# Changing an antibody Fv against a DUF5067 domain-containing protein

The target is a DUF5067 domain-containing protein from Eubacteriales: MNKMKILVTFANVWKMDTGNSGMTLNYFMFGENGELMNPEQNLSGGAVGQQRAKCSVPENMRNKITWVPGIYDATMSMKVGSDGKPVLTVEDLAFVGKASIRMEVGK

The starting Fv, with heavy (HC) and light (LC) chains each numbered sequentially: VH: QITLKESGPTLVKPTQTLTLTCTFSGFLISTSYFTYSWIRQPPGKALEWLASIDFDDNQYYNPSLKSRLTVTKDTSKNQVVLTMTNMDPVDTATYYCARDINFYFDYWGQGTLVTVSS VL: DIQMTQSPSSLSTSVGDRVTITCRASQDIQDDVAWYQQKPGKAPKLLIYDAYSLRSGVASRFSGSGSGTDFTFTISSLQPEDVATYFCQQDFPPPWTFGQGTKLEIK

Modelled complex:
């Protein structure tokens, strides 16, 4: 399994009346130079920029979420997705630090 | 080439149990990390998700139908099976199997029309 | 359960026209919308996932947009082979639900 840093921007626990549960994560990956990146994207209609990655994890992963938005060391696994393209899933998280976004003006 | 094919009876009487089988070709469900789902479409109506079984054999059921549904996976035959009890004429629909990861359905079977009537 | 309400229920227009179909979720579902094409007697075909992402092999005239509760599916220039019913689907929390469909015809 690969370890990498990710920016978690959203975590949402869900439960069905049938007893099934999970947690949806939204995140971005970082490249070797610290740039935000995602796996391959095929965005439609003139979209630009980075779209968040999404995965579903067990509900008990909520215990690993300390702060959002936050930087986490993620243990990832690679699975075969649509049309044979890889899909990454988060198997574990370890909190690294809080994230914040600040505007820089006039530089 | 990836294909999914539904098989089972096309006519069922009220109160009987329906058993549908989805057979997968072009990949092995034993070594894949997909979720396999059953979805039905009554004539002229919206699609309705019924049940799913994931790669770890966790079962998920539509709460409105939970007591009537069972989904199982037979990796030796590369098949997923839906059982639906106590069929009623309102259950007349085309039944699809589909494959997903992250909850959207990338491959569908051709569907099988199941008619429930006396 | 999250309800997905499509508009319009049917649409008749000319080859080459721009087609717009909308889908409204009963709650904020971020970008968690998929769009399907279903031709008569055929199974649905996935076109767009995560609101914006075009499935591999799908023509570039198809696009999706929106976030939160309001989503739009667009065909930039209608072709004869695009006659079908189109559905949205939310994939945020289970149970996963579909819009009632929009039947698209050529005048």
């Amino acid at each position: 399994m690969n370890k990498m840093k990710i920016l978690v921007t959203f975590a949402n626990v869900w439960k069905m009346d049938t007893g099934n549960s999970g947690m949806t994560l939204n995140y971005f990956m970082f490249g070797e130079n610290g740039e935000l990146m995602n796996p391959e994207q095929n965005l439609s209609g003139g979209a630009v920029g980075q779209q968040r990655a999404k995965c579903s994890v067990p509900e008990n992963m909520r215990n690993k979420i300390t702060w959002v938005p936050g930087i986490y060391d993620a243990t990832m696994s690679m699975k075969v997705g649509s049309d044979g393209k890889p899909v990454l899933t988060v198997e574990d998280l370890a909190f690294v630090g809080k994230a914040s976004i600040r505007m820089e003006v006039g530089k | 080439q990836i294909t999914l094919k539904e098989s089972g009876p096309t006519l069922v009487k009220p109160t009987q149990t329906l058993t549908l089988t989805c057979t997968f070709s072009g990949f092995l469900i034993s070594t894949s990390y997909f979720t396999y789902s059953w979805i039905r479409q009554p004539p002229g109506k919206a699609l309705e998700w019924l049940a799913s079984i994931d790669f770890d054999d966790n079962q998920y059921y539509n709460p409105s139908l939970k007591s009537r549904l069972t989904v199982t996976k037979d990796t030796s035959k590369n098949q997923v099976v839906l059982t639906m009890t106590n069929m009623d004429p309102v259950d007349t629909a085309t039944y699809y199997c589909a494959r997903d990861i992250n909850f959207y359905f990338d491959y569908w079977g051709q569907g099988t029309l199941v008619t429930v009537s006396s | 359960d999250i309800q997905m309400t499509q508009s319009p229920s049917s649409l008749s227009t000319s080859v080459g026209d721009r087609v717009t179909i909308t889908c409204r979720a009963s709650q904020d579902i971020q970008d968690d919308v998929a769009w399907y094409q279903q031709k008569p007697g055929k199974a649905p075909k996935l076109l767009i996932y995560d609101a914006y992402s075009l499935r591999s092999g799908v023509a570039s005239r198809f696009s999706g947009s929106g976030s939160g509760t309001d989503f739009t599916f667009t065909i930039s220039s209608l072709q004869p082979e695009d006659v079908a019913t189109y559905f949205c689907q939310q994939d945020f929390p289970p149970p996963w639900t579909f819009g009632q469909g929009t039947k698209l015809e050529i005048k």

All structures and binding outcomes here are computed predictions, not measurements.

1. Are HC Y60L and LC R55L together favourable or unfavourable for binding? Strongly unfavourable, in the prediction. In the starting design, HC Y60 in CDR-H2 rests against target N20, and LC R55 in CDR-L2 forms a salt bridge with target D83. Leucine supplies neither a ring nor a charge, and the variant cannot be placed reliably on the target. Either loss could be responsible, and the starting design stays.

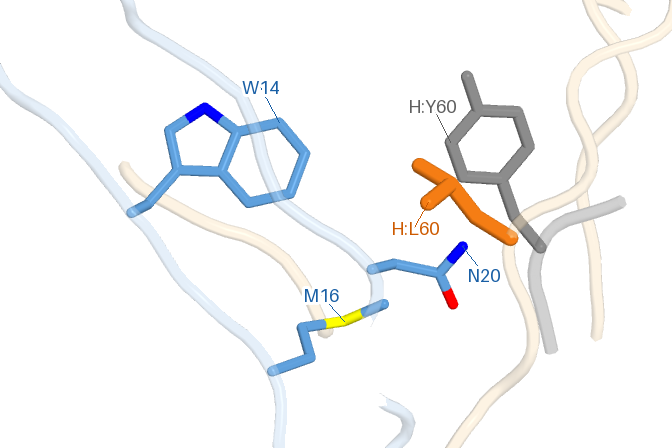
HC Y60L near target W14, M16 and N20, with the old side chain in gray, the new one in orange and target residues in blue. In every panel, a dashed line is a polar contact in that particular model; some don't hold up in repeat predictions, and the text doesn't count them.

2. With HC Y33D, LC Q30G and LC D32I, is binding stronger or weaker? Much weaker, as modelled. Beforehand, HC Y33 in CDR-H1 contacts target K79. In CDR-L1, LC Q30 touches target F10 and hydrogen-bonds to N26, while LC D32 pairs with target R52 and K54. The changes remove all these side-chain groups, and no dependable complex emerges to show which matters most. None is kept.

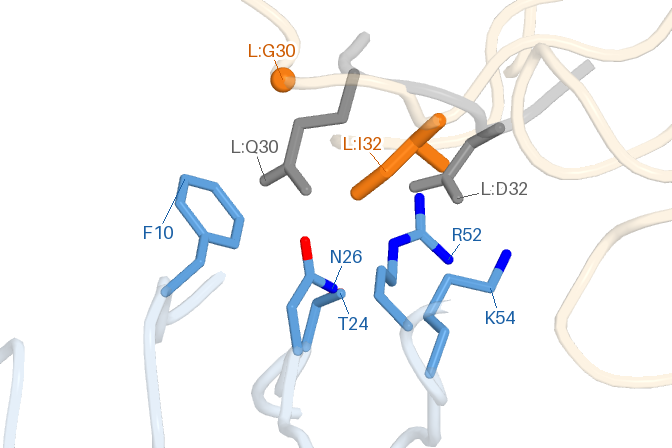
LC D32I and LC Q30G near target F10, T24, N26, R52 and K54.

3. Is the LC S56G variant better, worse or a tie? A predicted tie. This CDR-L2 position only grazes target D83 as either serine or glycine, so its hydroxyl seems to contribute little. The starting design remains the best design so far.

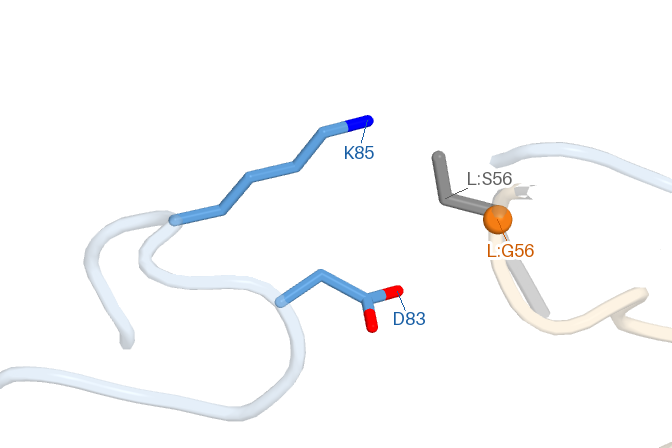
LC S56G beside target D83 and K85.

4. What happens to affinity when HC F34G, HC F103W and LC P95M are introduced? Predicted affinity rises. In CDR-H3, HC F103 lies against target S56, whereas the larger tryptophan reaches target W14, a plausible gain in aromatic packing. HC 34 gives up its contact with target G81, and LC 95 its faint one with target M16. Elsewhere, HC I2 now meets target D83, and HC F27 and S32 meet target S82, although HC D106 loses its hold on that serine and LC D32 its close packing with target K54. No single change can take the credit, and all three are carried forward.

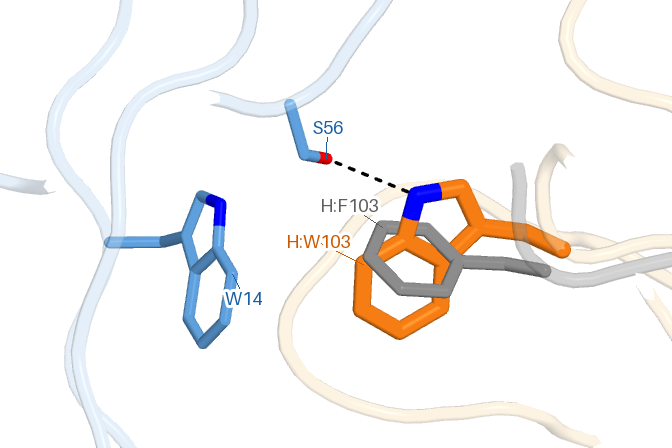
HC F103W beside target W14 and S56.

5. If you try LC D31Q, LC S53K and LC P94K, what outcome would you anticipate? A decline in predicted binding. Neutral glutamine at LC 31 loses the salt bridge to target R52. Lysine at LC 53 keeps the hydrogen bond to target Q51 and also lies against it. In CDR-L3, LC P94 contacts target W14, K15 and M16, but lysine retains only W14. HC R99 and Y107 also lose contact with target D83. The lost charge pairing and packing probably outweigh the gain, and the variant is dropped.

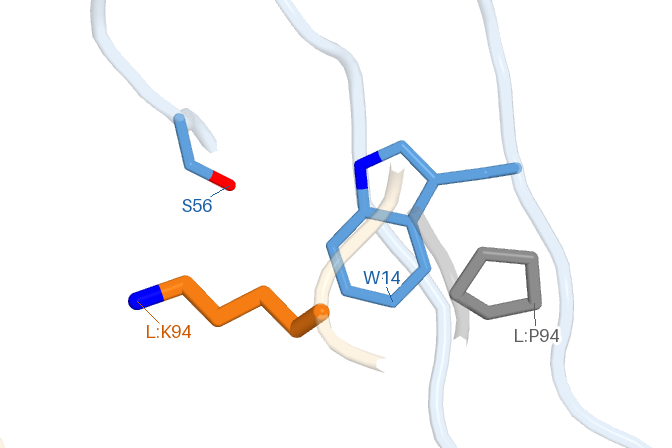
LC P94K near target W14 and S56, with the old binder laid onto the new pose.

6. Is the variant with HC Y33D, HC R99L and LC L54S a downgrade from the best design so far? Yes, a predicted downgrade, with no reliable bound arrangement. By now HC Y33 lies across target K79, V87 and T89, with a backbone hydrogen bond to V80; a short, charged aspartate seems a poor substitute on that strand surface. HC R99 in CDR-H3 hydrogen-bonds to target S82 and pairs with D83, which a leucine side chain cannot do. LC L54 has no steady contact to lose, so the HC changes are the likelier causes. None is kept.

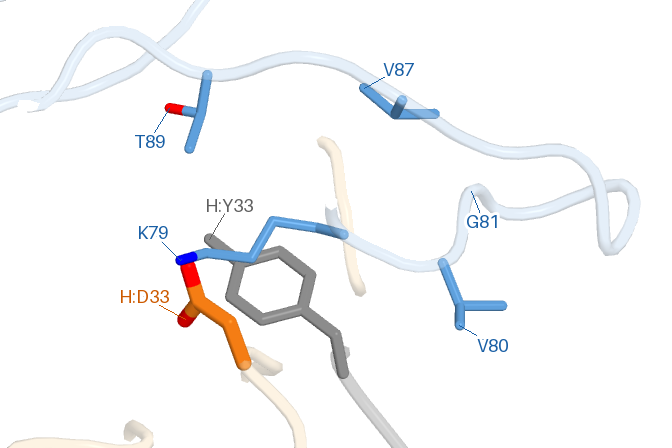
HC Y33D near target K79, V80, G81, V87 and T89.

7. Are HC F27P and HC Y60H favourable or unfavourable for binding? The pair is computed to be very unfavourable. HC F27 in CDR-H1 leans on target S82, and HC Y60 on target M16 and N20. Proline may distort the loop, and histidine offers a smaller, more polar ring, but the new complex is too uncertain to confirm either idea. Both changes are discarded.

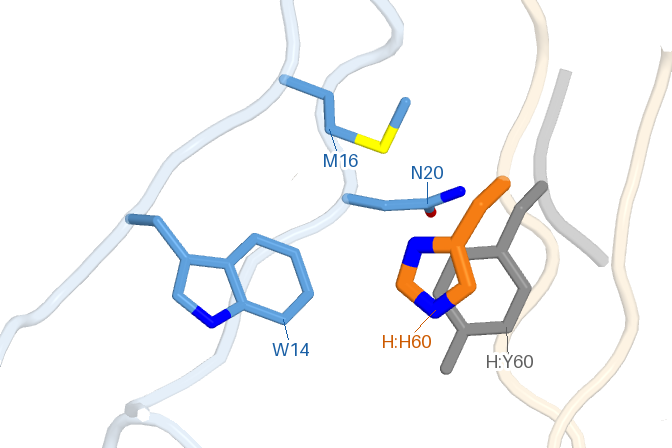
HC Y60H near target W14, M16 and N20.

8. Which word fits binding with HC F55Y and HC R99D, stronger or weaker? Stronger, by prediction. Tyrosine at HC 55 in CDR-H2 brushes target K79, where phenylalanine has no steady contact. Aspartate at HC 99 still hydrogen-bonds to target S82 but gives up the packing there and the salt bridge to D83. HC I101 shifts from target V87 to D83, and HC D106 no longer sits near the like charge of target D83. Relief of that repulsion may help offset the lost salt bridge, though the contacts do not fully explain the gain. Both changes are carried forward.

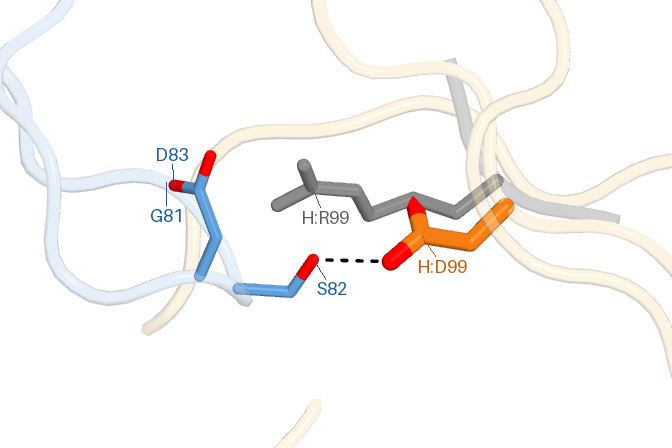
HC R99D beside target G81, S82 and D83.

9. How would you tag the variant with HC Y60H, LC Q30V and LC D32Y: better, worse or tie? Worse, as predicted from the complex. Histidine at HC 60 keeps target M16 and N20 but loses the tyrosine's contact with W14. Valine at LC 30 loses both target F10 and the hydrogen bond to N26. Tyrosine at LC 32 takes over bonding to target N26 and rests on T24 and K54, at the cost of the salt bridges to R52 and K54. The new contacts apparently fail to compensate, and the variant is set aside.

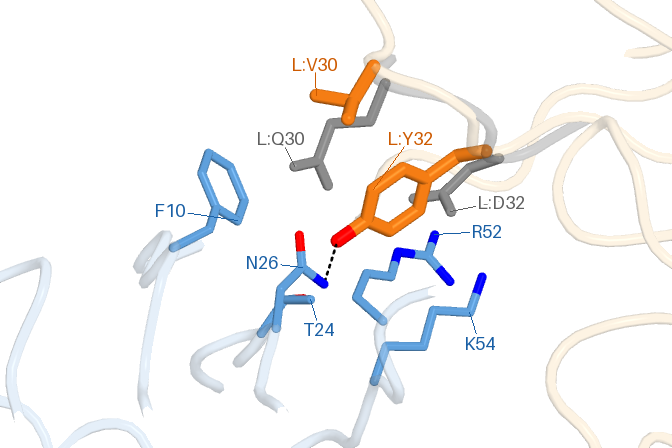
LC D32Y and LC Q30V near target F10, T24, N26, R52 and K54.

10. What happens to affinity when LC P93V is introduced? Affinity is predicted to rise. Both residues touch target W14 from CDR-L3, so the visible differences lie elsewhere. LC D91 gains a hydrogen bond to target K54 involving the backbone, HC W103 moves from target K54 and C55 onto W14, and HC I101 returns from target D83 to V87. Replacing rigid proline with a compact hydrophobic residue may let the neighbouring loops settle better. The change is carried forward.

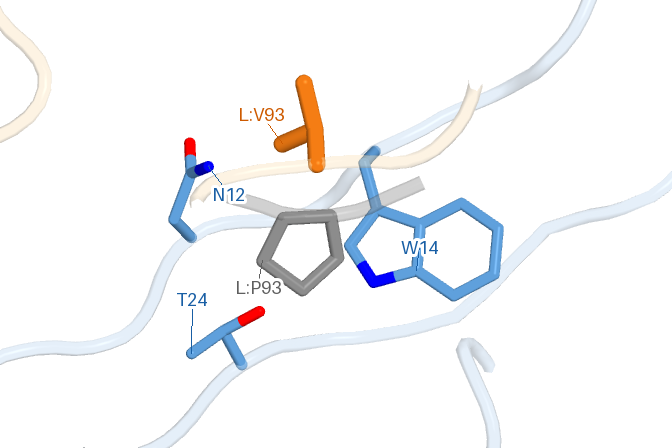
LC P93V beside target N12, W14 and T24.

11. If you try HC Y60G, what outcome would you anticipate? A decline in computed binding. Tyrosine sits against target N20, which glycine hardly reaches. With no other change involved, this suggests that the side chain earns its place, through packing or by steadying CDR-H2. Tyrosine stays.

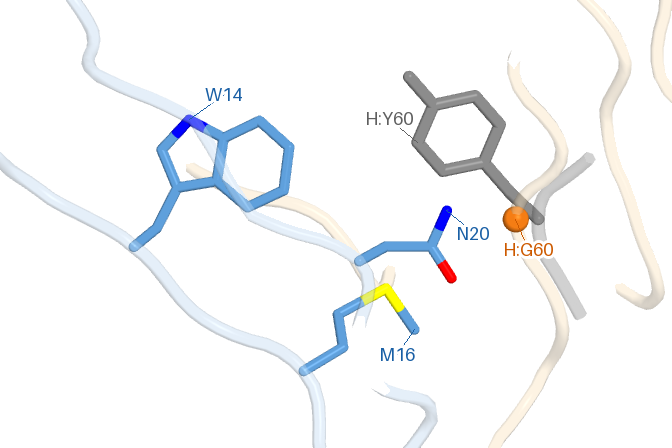
HC Y60G near target W14, M16 and N20.

12. Should the HC Y60F variant be considered a downgrade from the best design so far? No, it is predicted to be essentially a lateral move. Phenylalanine preserves the contact with target N20 and adds one with W14. Taken with the glycine result, this implies that the ring matters and the hydroxyl is dispensable. The change is not adopted.

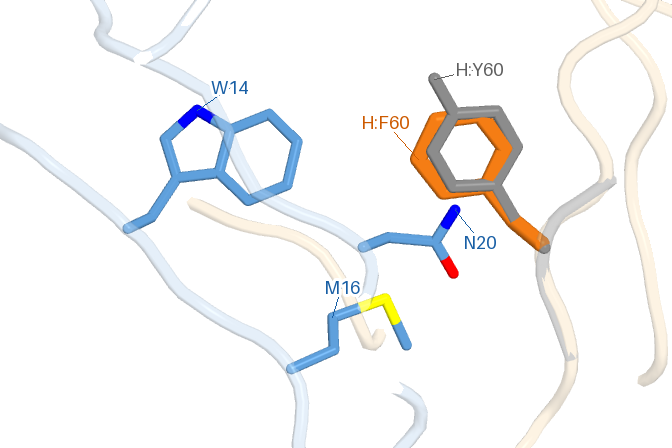
HC Y60F near target W14, M16 and N20.

13. Is LC V93L favourable or unfavourable for binding? Unfavourable, in the prediction. Leucine contacts target W14 just as valine does, so the contacts do not explain the difference. Since valine outperforms both proline and leucine, its short, beta-branched shape may simply fit best. Valine stays.

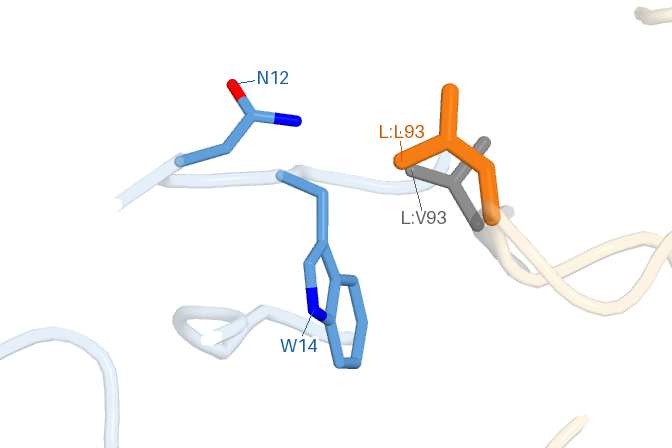
LC V93L beside target N12 and W14.

14. With LC D32S and LC D50N, is binding stronger or weaker? Neither; it is modelled as about equal. LC 32 trades its salt bridges to target R52 and K54, and its packing against K54, for a hydrogen bond to R52. In CDR-L2, LC 50 likewise swaps a salt bridge with target R52 for a hydrogen bond, and adds a backbone hydrogen bond with Q51. LC D31 also gains a hydrogen bond to target Q51. Neutral polar groups seem able to stand in for these charges, but without a clear gain both aspartates stay.

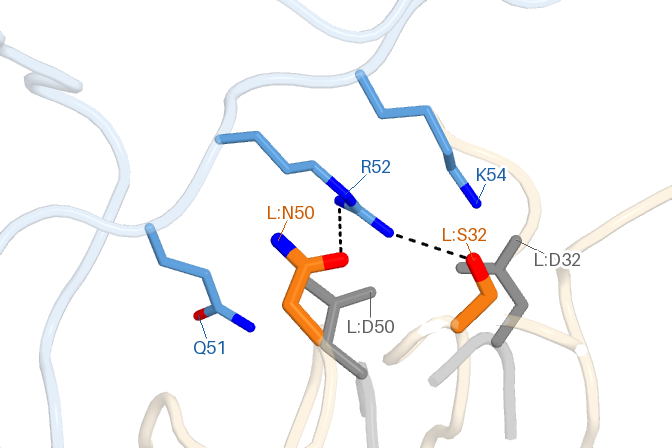
LC D32S and LC D50N near target Q51, R52 and K54.

15. Is the variant with HC Y33L and LC Q30K better, worse or a tie? Worse, by prediction. Leucine at HC 33 keeps target K79, V87 and the backbone bond to V80, and adds a backbone bond to S82, but no longer reaches T89. Lysine at LC 30 still touches target F10 but loses the hydrogen bond to N26. Around target K54, LC D50 gains a salt bridge while LC D32 loses its packing and LC D91 its backbone hydrogen bond. Either change may be at fault, and neither is kept.

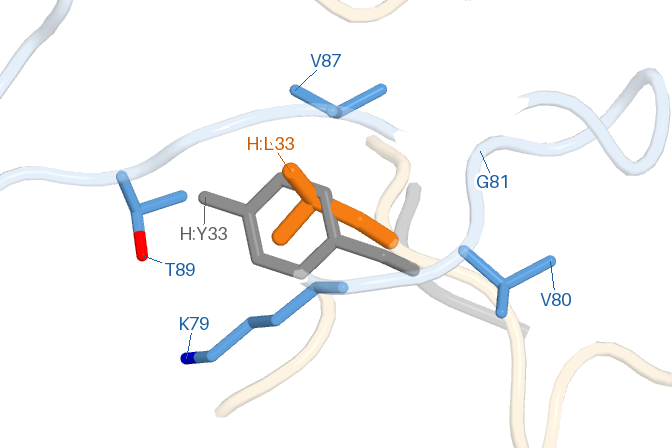
HC Y33L near target K79, V80, G81, V87 and T89.

The best design overall comes from variant 10. It carries HC F34G, F55Y, R99D and F103W with LC P93V and P95M, and is predicted to bind far better than the start.

Its sequences: VH: QITLKESGPTLVKPTQTLTLTCTFSGFLISTSYGTYSWIRQPPGKALEWLASIDYDDNQYYNPSLKSRLTVTKDTSKNQVVLTMTNMDPVDTATYYCADDINWYFDYWGQGTLVTVSS VL: DIQMTQSPSSLSTSVGDRVTITCRASQDIQDDVAWYQQKPGKAPKLLIYDAYSLRSGVASRFSGSGSGTDFTFTISSLQPEDVATYFCQQDFVPMWTFGQGTKLEIK

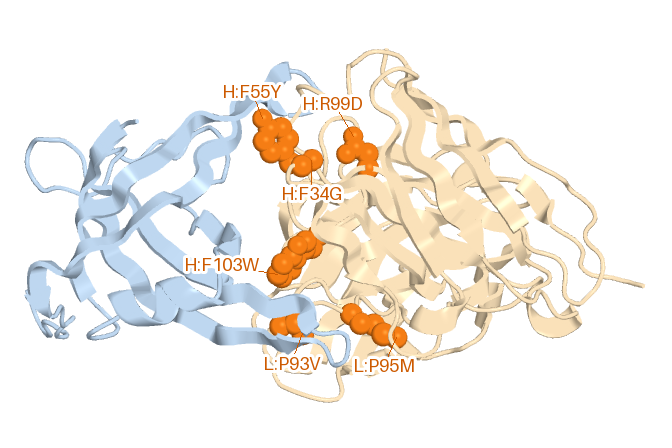
The whole final complex, with the target in pale blue, the binder in pale orange and side chains that differ from the start as orange spheres.

Against this target, the predictions favour hydrophobic cover for the strand residues F10, W14 and M16, supplied by LC F92, V93 and P94 and by HC W49 and W103. Compact valine at LC 93 is the only gain traced to a single change. They also favour a tyrosine or phenylalanine ring at HC 60 beside target N20. Tyrosine at HC 33, across target K79, V87 and T89, and glutamine at LC 30, bonded to target N26, look worth keeping, although both are changed only in combinations.

Around target Q51, R52 and K54, the predictions favour acidic or small polar partners. LC D31, D32, D50 and D91 provide the salt bridges, with serine at LC 32 and asparagine at LC 50 tolerated together. At the target's S82 and D83 loop, the favoured design uses packing from HC I2 and F27 and a hydrogen bond from HC D99, with no need for arginine there.

The predictions argue directly against glycine at HC 60 and leucine at LC 93. More tentatively, from combined changes, they discourage leucine or histidine at HC 60, loss of the ring at HC 27 or 33, bulky hydrophobic residues at LC 32, loss of the charge at LC 31, and lysine at LC 94.